Walking a nanobody across an ABM domain

A phenylalanine on a helix, with a leucine nearby and a strand alongside, marked the site in this study. The target was a bacterial ABM domain-containing protein, possibly just one domain of it, and the binder was a nanobody.

Target sequence: MILVTGSAIARQDSIDEVRRLSLEHVQRSRAEPGCISHAVHVDCENPLKFVFIEQWADRAALLAHFAVPASRGFARALQALVSEPTTLEVYDAARMTGL

Starting nanobody: QVQLQESGGGLVQAGGSLRLSCAGSGRTDSSYVLAWFRQAPGKEREFVSSIWKSDGKLVYRDSVKGRFTIARDNAANAVYLQMNSLKPEDTAVYYCAAIYLQRIEFYWGQGTQVTVSS

In silico complex, binder last:
């Protein structure tokens, strides 16, 4: 299972557009093969900071997601709306069971 | 500023083999993926195989497992796709890609045609 964390810090004048594009992106991606979950959040201590939490079945599913034209378009659109470079971290992860 | 060049495509009969090559130049920083995608007429571009720079992991689309092998030559700065037991459904334009995960940056080659006749 692949865990992805990402962040985008919107400019003050781009908050609504970042929220709109982010919601469209995560909602579309949930129907993609191998998407376990994809959600976007606003940081409680920084209302400009959007945090993405994603789970993908495997690396092939993640790379297919990145190659979707709409996903690449979203990534490009964000670059014009943020005040600093976006971040992305990718983890090879396993759910711990039996806790 | 990443430049990728594919070669090795062509026409082959079903059951045959081809070896695709992708020579690259540009960024060599960590946290990137070298991949092969393919696109058949009227279809979306689809993932075929990848090698992950960070840990050397090899990933294959299920339909090519056991038939295709991805390999990297660090000295030549190249990636290869050995395609064995080719089927008509493998007919497509094959694209080499470098994927930089930090901001999801894709750099594509020009593509090389693979045609598998029955």

Every structure and binding outcome here was computed, and none was measured. Numbering runs sequentially along each chain, not by an antibody scheme.

In the starting model, the binder's CDR3 residues Leu101, Ile104 and Phe106 surrounded that phenylalanine, target Phe66. Binder Val33, Phe37, Phe47 and Trp52 covered target Leu63, while binder Asp55 formed a salt bridge with target Arg59. Each mutant was made from the template, meaning the best nanobody so far.

1. Swapping leucine 101 to lysine was predicted to be neutral. This CDR3 position gave up its contact with target Phe66 for a salt bridge with target Glu89, perhaps an even trade. The starting design remained the template.

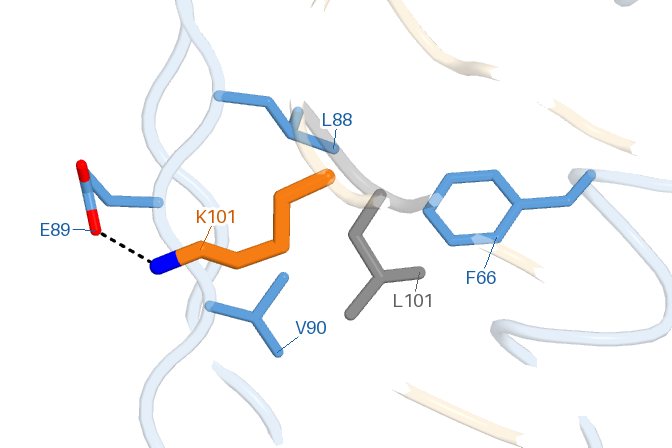
Leucine 101 to lysine, with the old side chain gray, the new one orange, and target Phe66, Leu88, Glu89 and Val90 blue. These views use one predicted model apiece and draw its polar contacts as dashes; the text follows the consensus of the predictions, so the two can differ.

2. Serine 50 to glycine in CDR2, with phenylalanine 106 to tyrosine in CDR3, was predicted to be deleterious. Ser50 had grazed target Leu63, whereas glycine made no lasting contact. Tyr106 still met target Phe66 and Arg72 but lost Ala67. Either loss could have mattered, and both swaps were dropped.

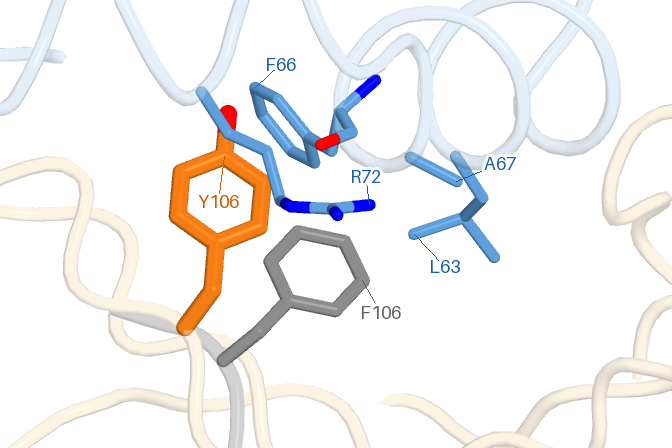
Phenylalanine 106 to tyrosine, with target Leu63, Phe66, Ala67 and Arg72.

3. Changing leucine 101 to isoleucine was predicted to be beneficial. The contact with target Phe66 persisted, and binder Ile104 gained one with target Ala75. Isoleucine is similarly hydrophobic but branches closer to the backbone, which may have seated CDR3 better. This mutant became the template.

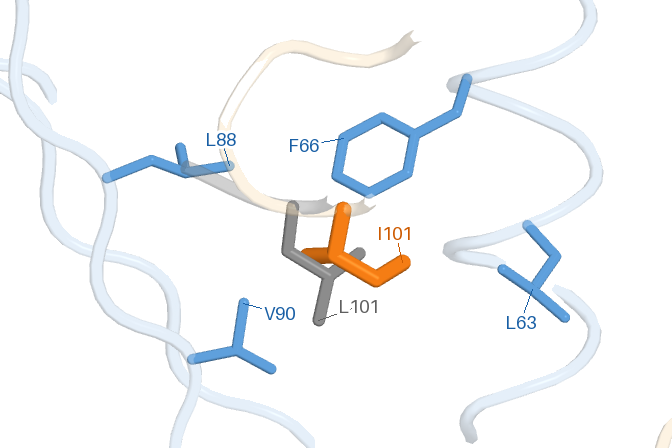
Leucine 101 to isoleucine, with target Leu63, Phe66, Leu88 and Val90.

4. For isoleucine 104 to tryptophan in CDR3, the prediction was neutral. The large ring left target Phe66, kept Ala75 and reached Phe74, Leu78 and Leu88, while binder Phe37, Gln102 and Trp108 also gained contacts. The wider footprint brought no clear advantage, so Ile104 stayed.

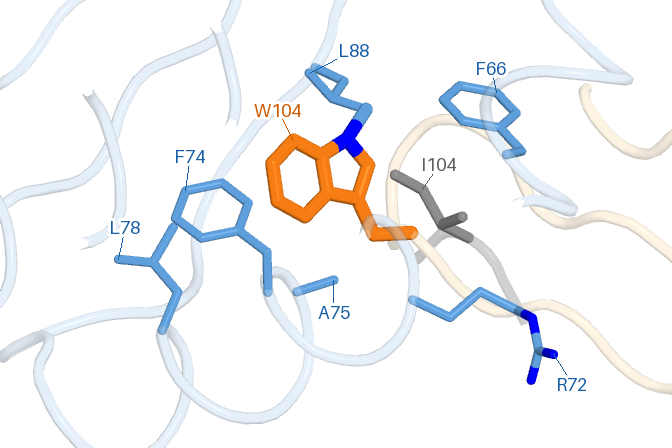
Isoleucine 104 to tryptophan, with target Phe66, Phe74, Ala75, Leu78 and Leu88.

5. The CDR1 swap of valine 33 to isoleucine was predicted to be neutral. Valine had only brushed target Leu63 in the template, whereas isoleucine rested against it, as did binder Ile99. Leu63 may already have been adequately covered, and the template was unchanged.

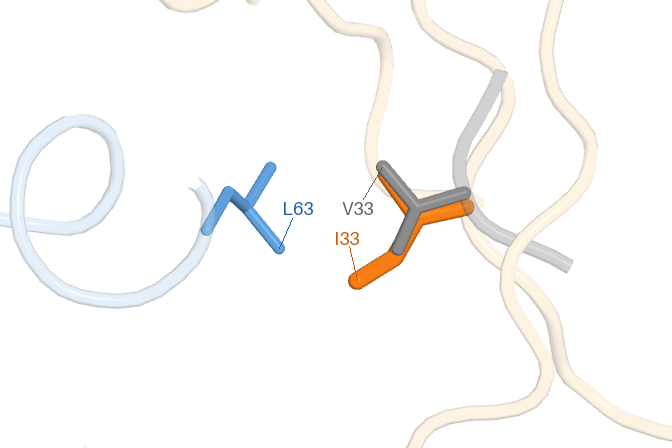
Valine 33 to isoleucine, with target Leu63.

6. Together, tryptophan 52 to tyrosine and isoleucine 99 to methionine were predicted to be strongly deleterious. In CDR2, the smaller ring kept target Arg59 but lost Leu63. In CDR3, Met99 lay against target Leu63 and Phe66, where isoleucine had only skimmed Leu63. Despite gains elsewhere, binder Ile104 lost target Phe66 and Ala75, and binder Phe106 lost target Ala67, suggesting a displaced loop. Neither swap could be blamed alone, and neither was kept.

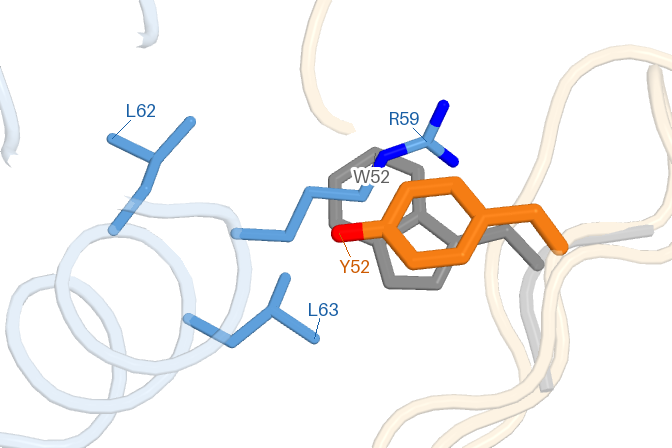
Tryptophan 52 to tyrosine, with target Arg59, Leu62 and Leu63.

7. A CDR3 mutant combining tyrosine 100 to arginine and glutamine 102 to arginine was predicted to be beneficial. Position 100 made no stable target contact before or after. Arg102 kept glutamine's hydrogen bond to the backbone of target Leu88 and added a salt bridge with Glu89. The two effects were not separated, and both swaps entered the template.

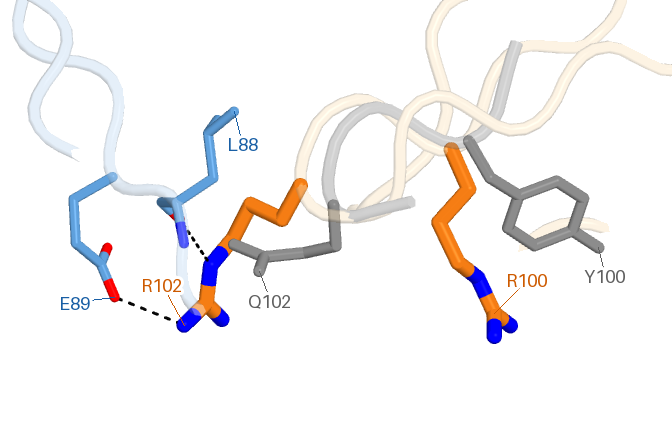
Tyrosine 100 to arginine and glutamine 102 to arginine, with target Leu88 and Glu89.

8. Isoleucine 101 to arginine was predicted to be strongly deleterious. Arginine abandoned target Phe66 and scarcely reached Leu88 and Val90, while binder Arg102 lost its hydrogen bond to target Leu88. A long, charged side chain probably fitted these hydrophobic surroundings less well than isoleucine, which was retained.

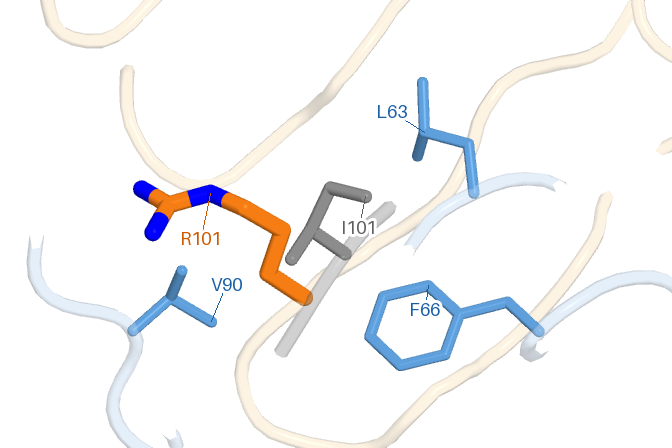
Isoleucine 101 to arginine, with target Leu63, Phe66 and Val90.

9. In the binder's CDR2, valine 59 to serine was predicted to be neutral. Valine had rested on target Arg59 and Ala60, which the smaller serine hardly touched. Meanwhile, binder Trp52 reached target Val90, and binder Asp55 approached the like-charged target Asp92. Valine's packing seemed dispensable, though the template stayed as it was.

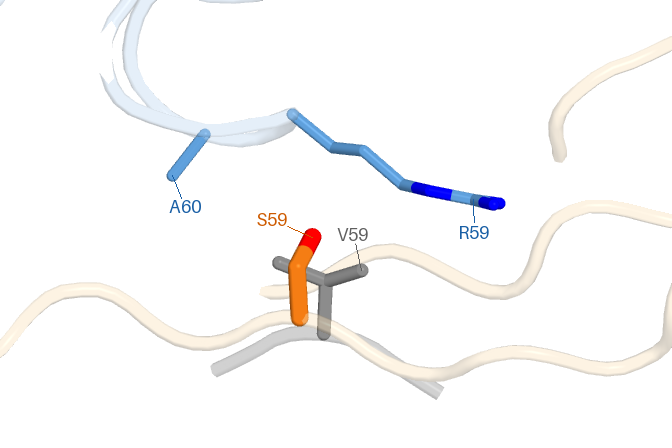
Binder valine 59 to serine, with target Arg59 and Ala60.

10. Pairing lysine 57 to glutamine in CDR2 with arginine 102 to phenylalanine in CDR3 was predicted to be deleterious. Gln57 stayed against target Arg59 and removed a nearby like charge. Phe102 touched target Val90 but lost the hydrogen bond to Leu88 and the salt bridge with Glu89. Those losses may have outweighed the relief, but neither swap was tested alone, and both were discarded.

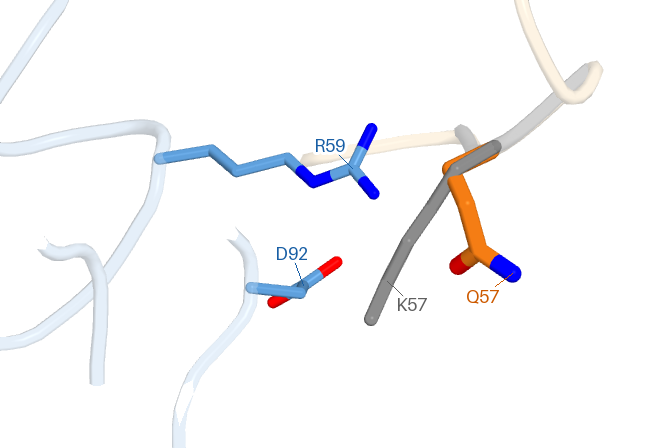
Lysine 57 to glutamine, with target Arg59 and Asp92.

11. Phenylalanine 106 to leucine was predicted to be beneficial. Leucine kept the same target partners, Phe66, Ala67 and Arg72. Elsewhere, binder Ile99 gained target Phe66, binder Ile101 reached target Val90, and binder Arg102 now bonded to target Leu88 backbone to backbone. The smaller side chain may have let CDR3 settle against the strand. This became the template.

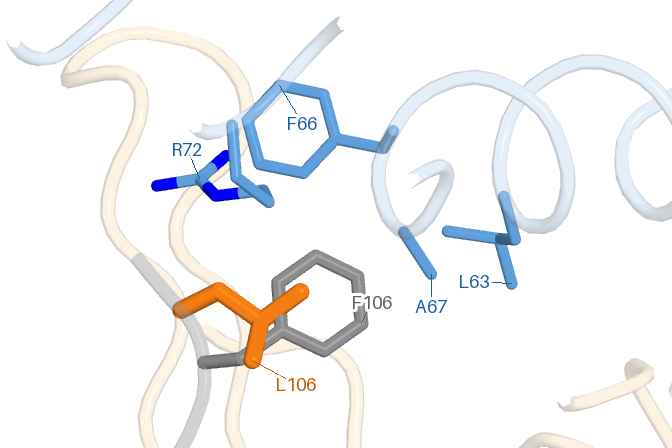
Phenylalanine 106 to leucine, with target Leu63, Phe66, Ala67 and Arg72.

12. A charge reversal, lysine 57 to aspartate, was predicted to be neutral. Aspartate kept the contact with target Arg59 and added a salt bridge. Because binder Asp55 already paired with that arginine, a second acid may have offered little. Lys57 remained.

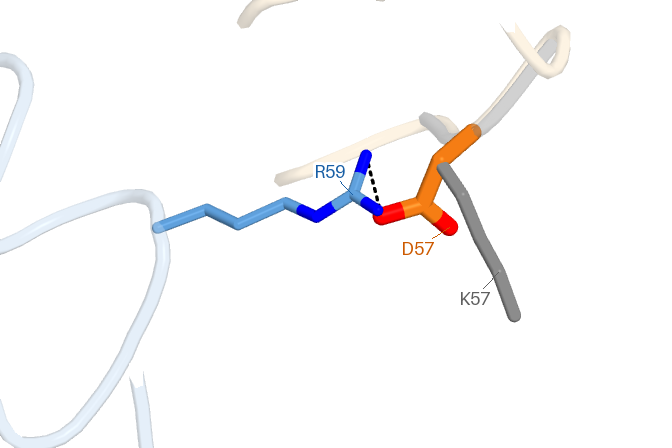
Lysine 57 to aspartate, with target Arg59.

13. For isoleucine 101 to threonine, the predicted effect was strongly deleterious. Threonine touched target Phe66 instead of Val90, binder Ile99 lost target Phe66, and binder Ile104 lost target Thr86. Threonine branches like isoleucine but is smaller and polar, so branching alone was apparently insufficient. The swap was rejected.

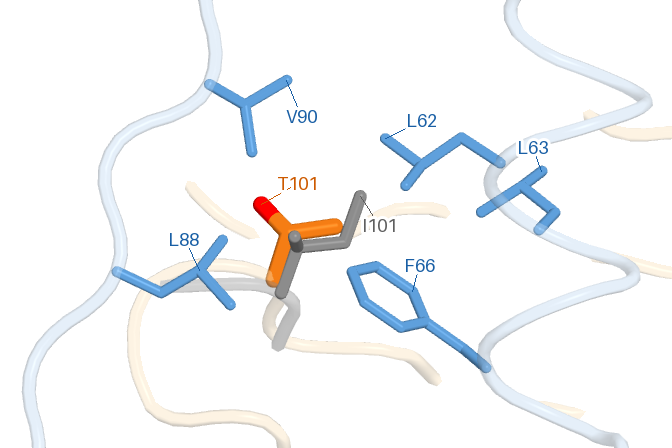
Isoleucine 101 to threonine, with target Leu63, Phe66, Leu88 and Val90.

14. Swapping arginine 102 to proline was predicted to be deleterious. Proline still lay against target Leu88 but lost the backbone hydrogen bond and the salt bridge with Glu89, and binder Ile99 and Ile104 shed contacts. Its rigid ring and missing amide hydrogen probably suited strand pairing poorly. The template kept Arg102.

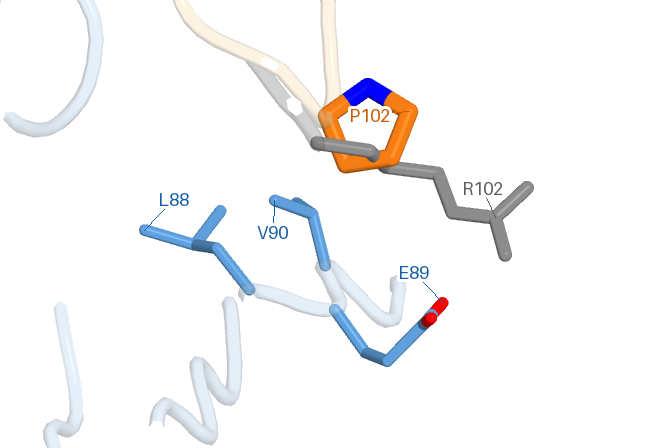
Arginine 102 to proline, with target Leu88, Glu89 and Val90.

15. Aspartate 55 to glutamate, together with isoleucine 99 to leucine, was predicted to be deleterious. Glu55 preserved the salt bridge with target Arg59, and Leu99 still met target Phe66. However, CDR3 lost contacts with target Val90 and Thr86 and its backbone bond to Leu88. One or both swaps seemingly nudged the loop off the strand, and neither was adopted.

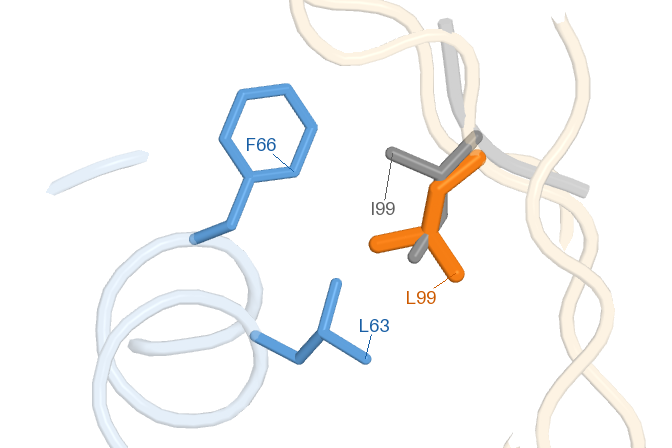
Isoleucine 99 to leucine, with target Leu63 and Phe66.

16. Returning arginine 102 to glutamine was predicted to be neutral. The backbone bond and packing with target Leu88 survived, and a hydrogen bond replaced the salt bridge with Glu89. The charge therefore appeared unnecessary in this template, which was left unchanged.

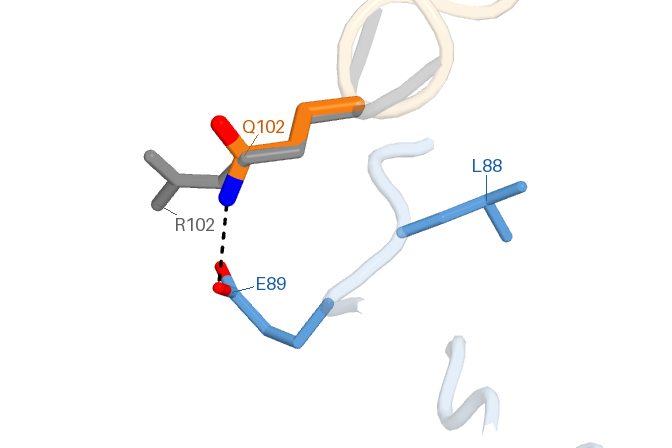
Arginine 102 to glutamine, with target Leu88 and Glu89.

17. Arginine 102 to threonine was predicted to be neutral. Threonine lost target Glu89 altogether but kept both interactions with Leu88. Set beside the proline mutant, this suggested that backbone pairing mattered more than the salt bridge. Arg102 stayed.

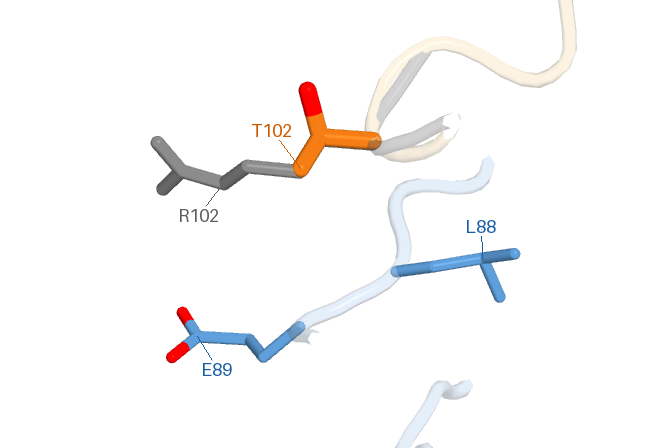
Arginine 102 to threonine, with target Leu88 and Glu89.

18. In CDR2, tryptophan 52 to glutamine was predicted to be deleterious. Tryptophan had covered target Arg59 and Leu63, whereas glutamine merely grazed Arg59. Binder Ile99 picked up target Leu63 but apparently could not make up for the broad ring, and the swap was dropped.

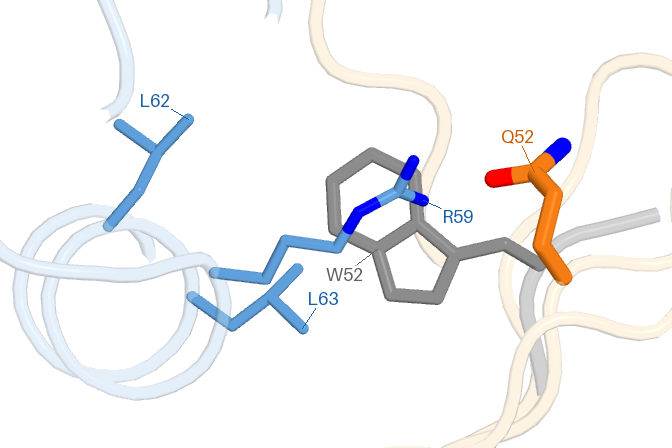
Tryptophan 52 to glutamine, with target Arg59, Leu62 and Leu63.

The best design was mutant 11, carrying tyrosine 100 to arginine, leucine 101 to isoleucine, glutamine 102 to arginine and phenylalanine 106 to leucine. Together these CDR3 swaps were predicted to be strongly beneficial relative to the start, and the interface was modelled with confidence.

Final nanobody: QVQLQESGGGLVQAGGSLRLSCAGSGRTDSSYVLAWFRQAPGKEREFVSSIWKSDGKLVYRDSVKGRFTIARDNAANAVYLQMNSLKPEDTAVYYCAAIRIRRIELYWGQGTQVTVSS

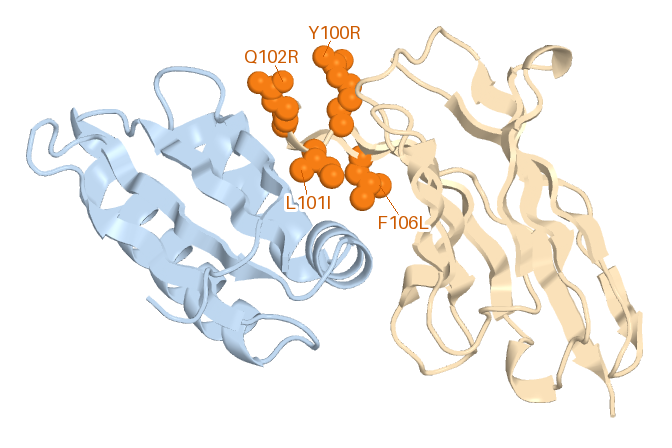
The whole final complex, with the target pale blue, the binder pale orange and side chains that differ from the start as orange spheres.

Against this target, the predictions favored a hydrophobic CDR3 fitted to both helix and strand. Binder Ile99, Ile104 and Leu106 surrounded target Phe66, with leucine preferred to phenylalanine at 106. Binder position 101 did best as isoleucine, beside target Val90. Position 102 accepted arginine, glutamine or threonine, each pairing its backbone with target Leu88. Around target Arg59 and Leu63, the favored design kept the binder's broad Trp52 ring and acidic Asp55, along with framework Phe37 and Phe47, which were never varied.

The predictions argued against arginine or threonine at binder position 101, proline at 102 and glutamine at 52. Added salt bridges or bulk gave no dependable gain, and mutants that loosened CDR3's contacts with the target strand were repeatedly predicted to fare worse.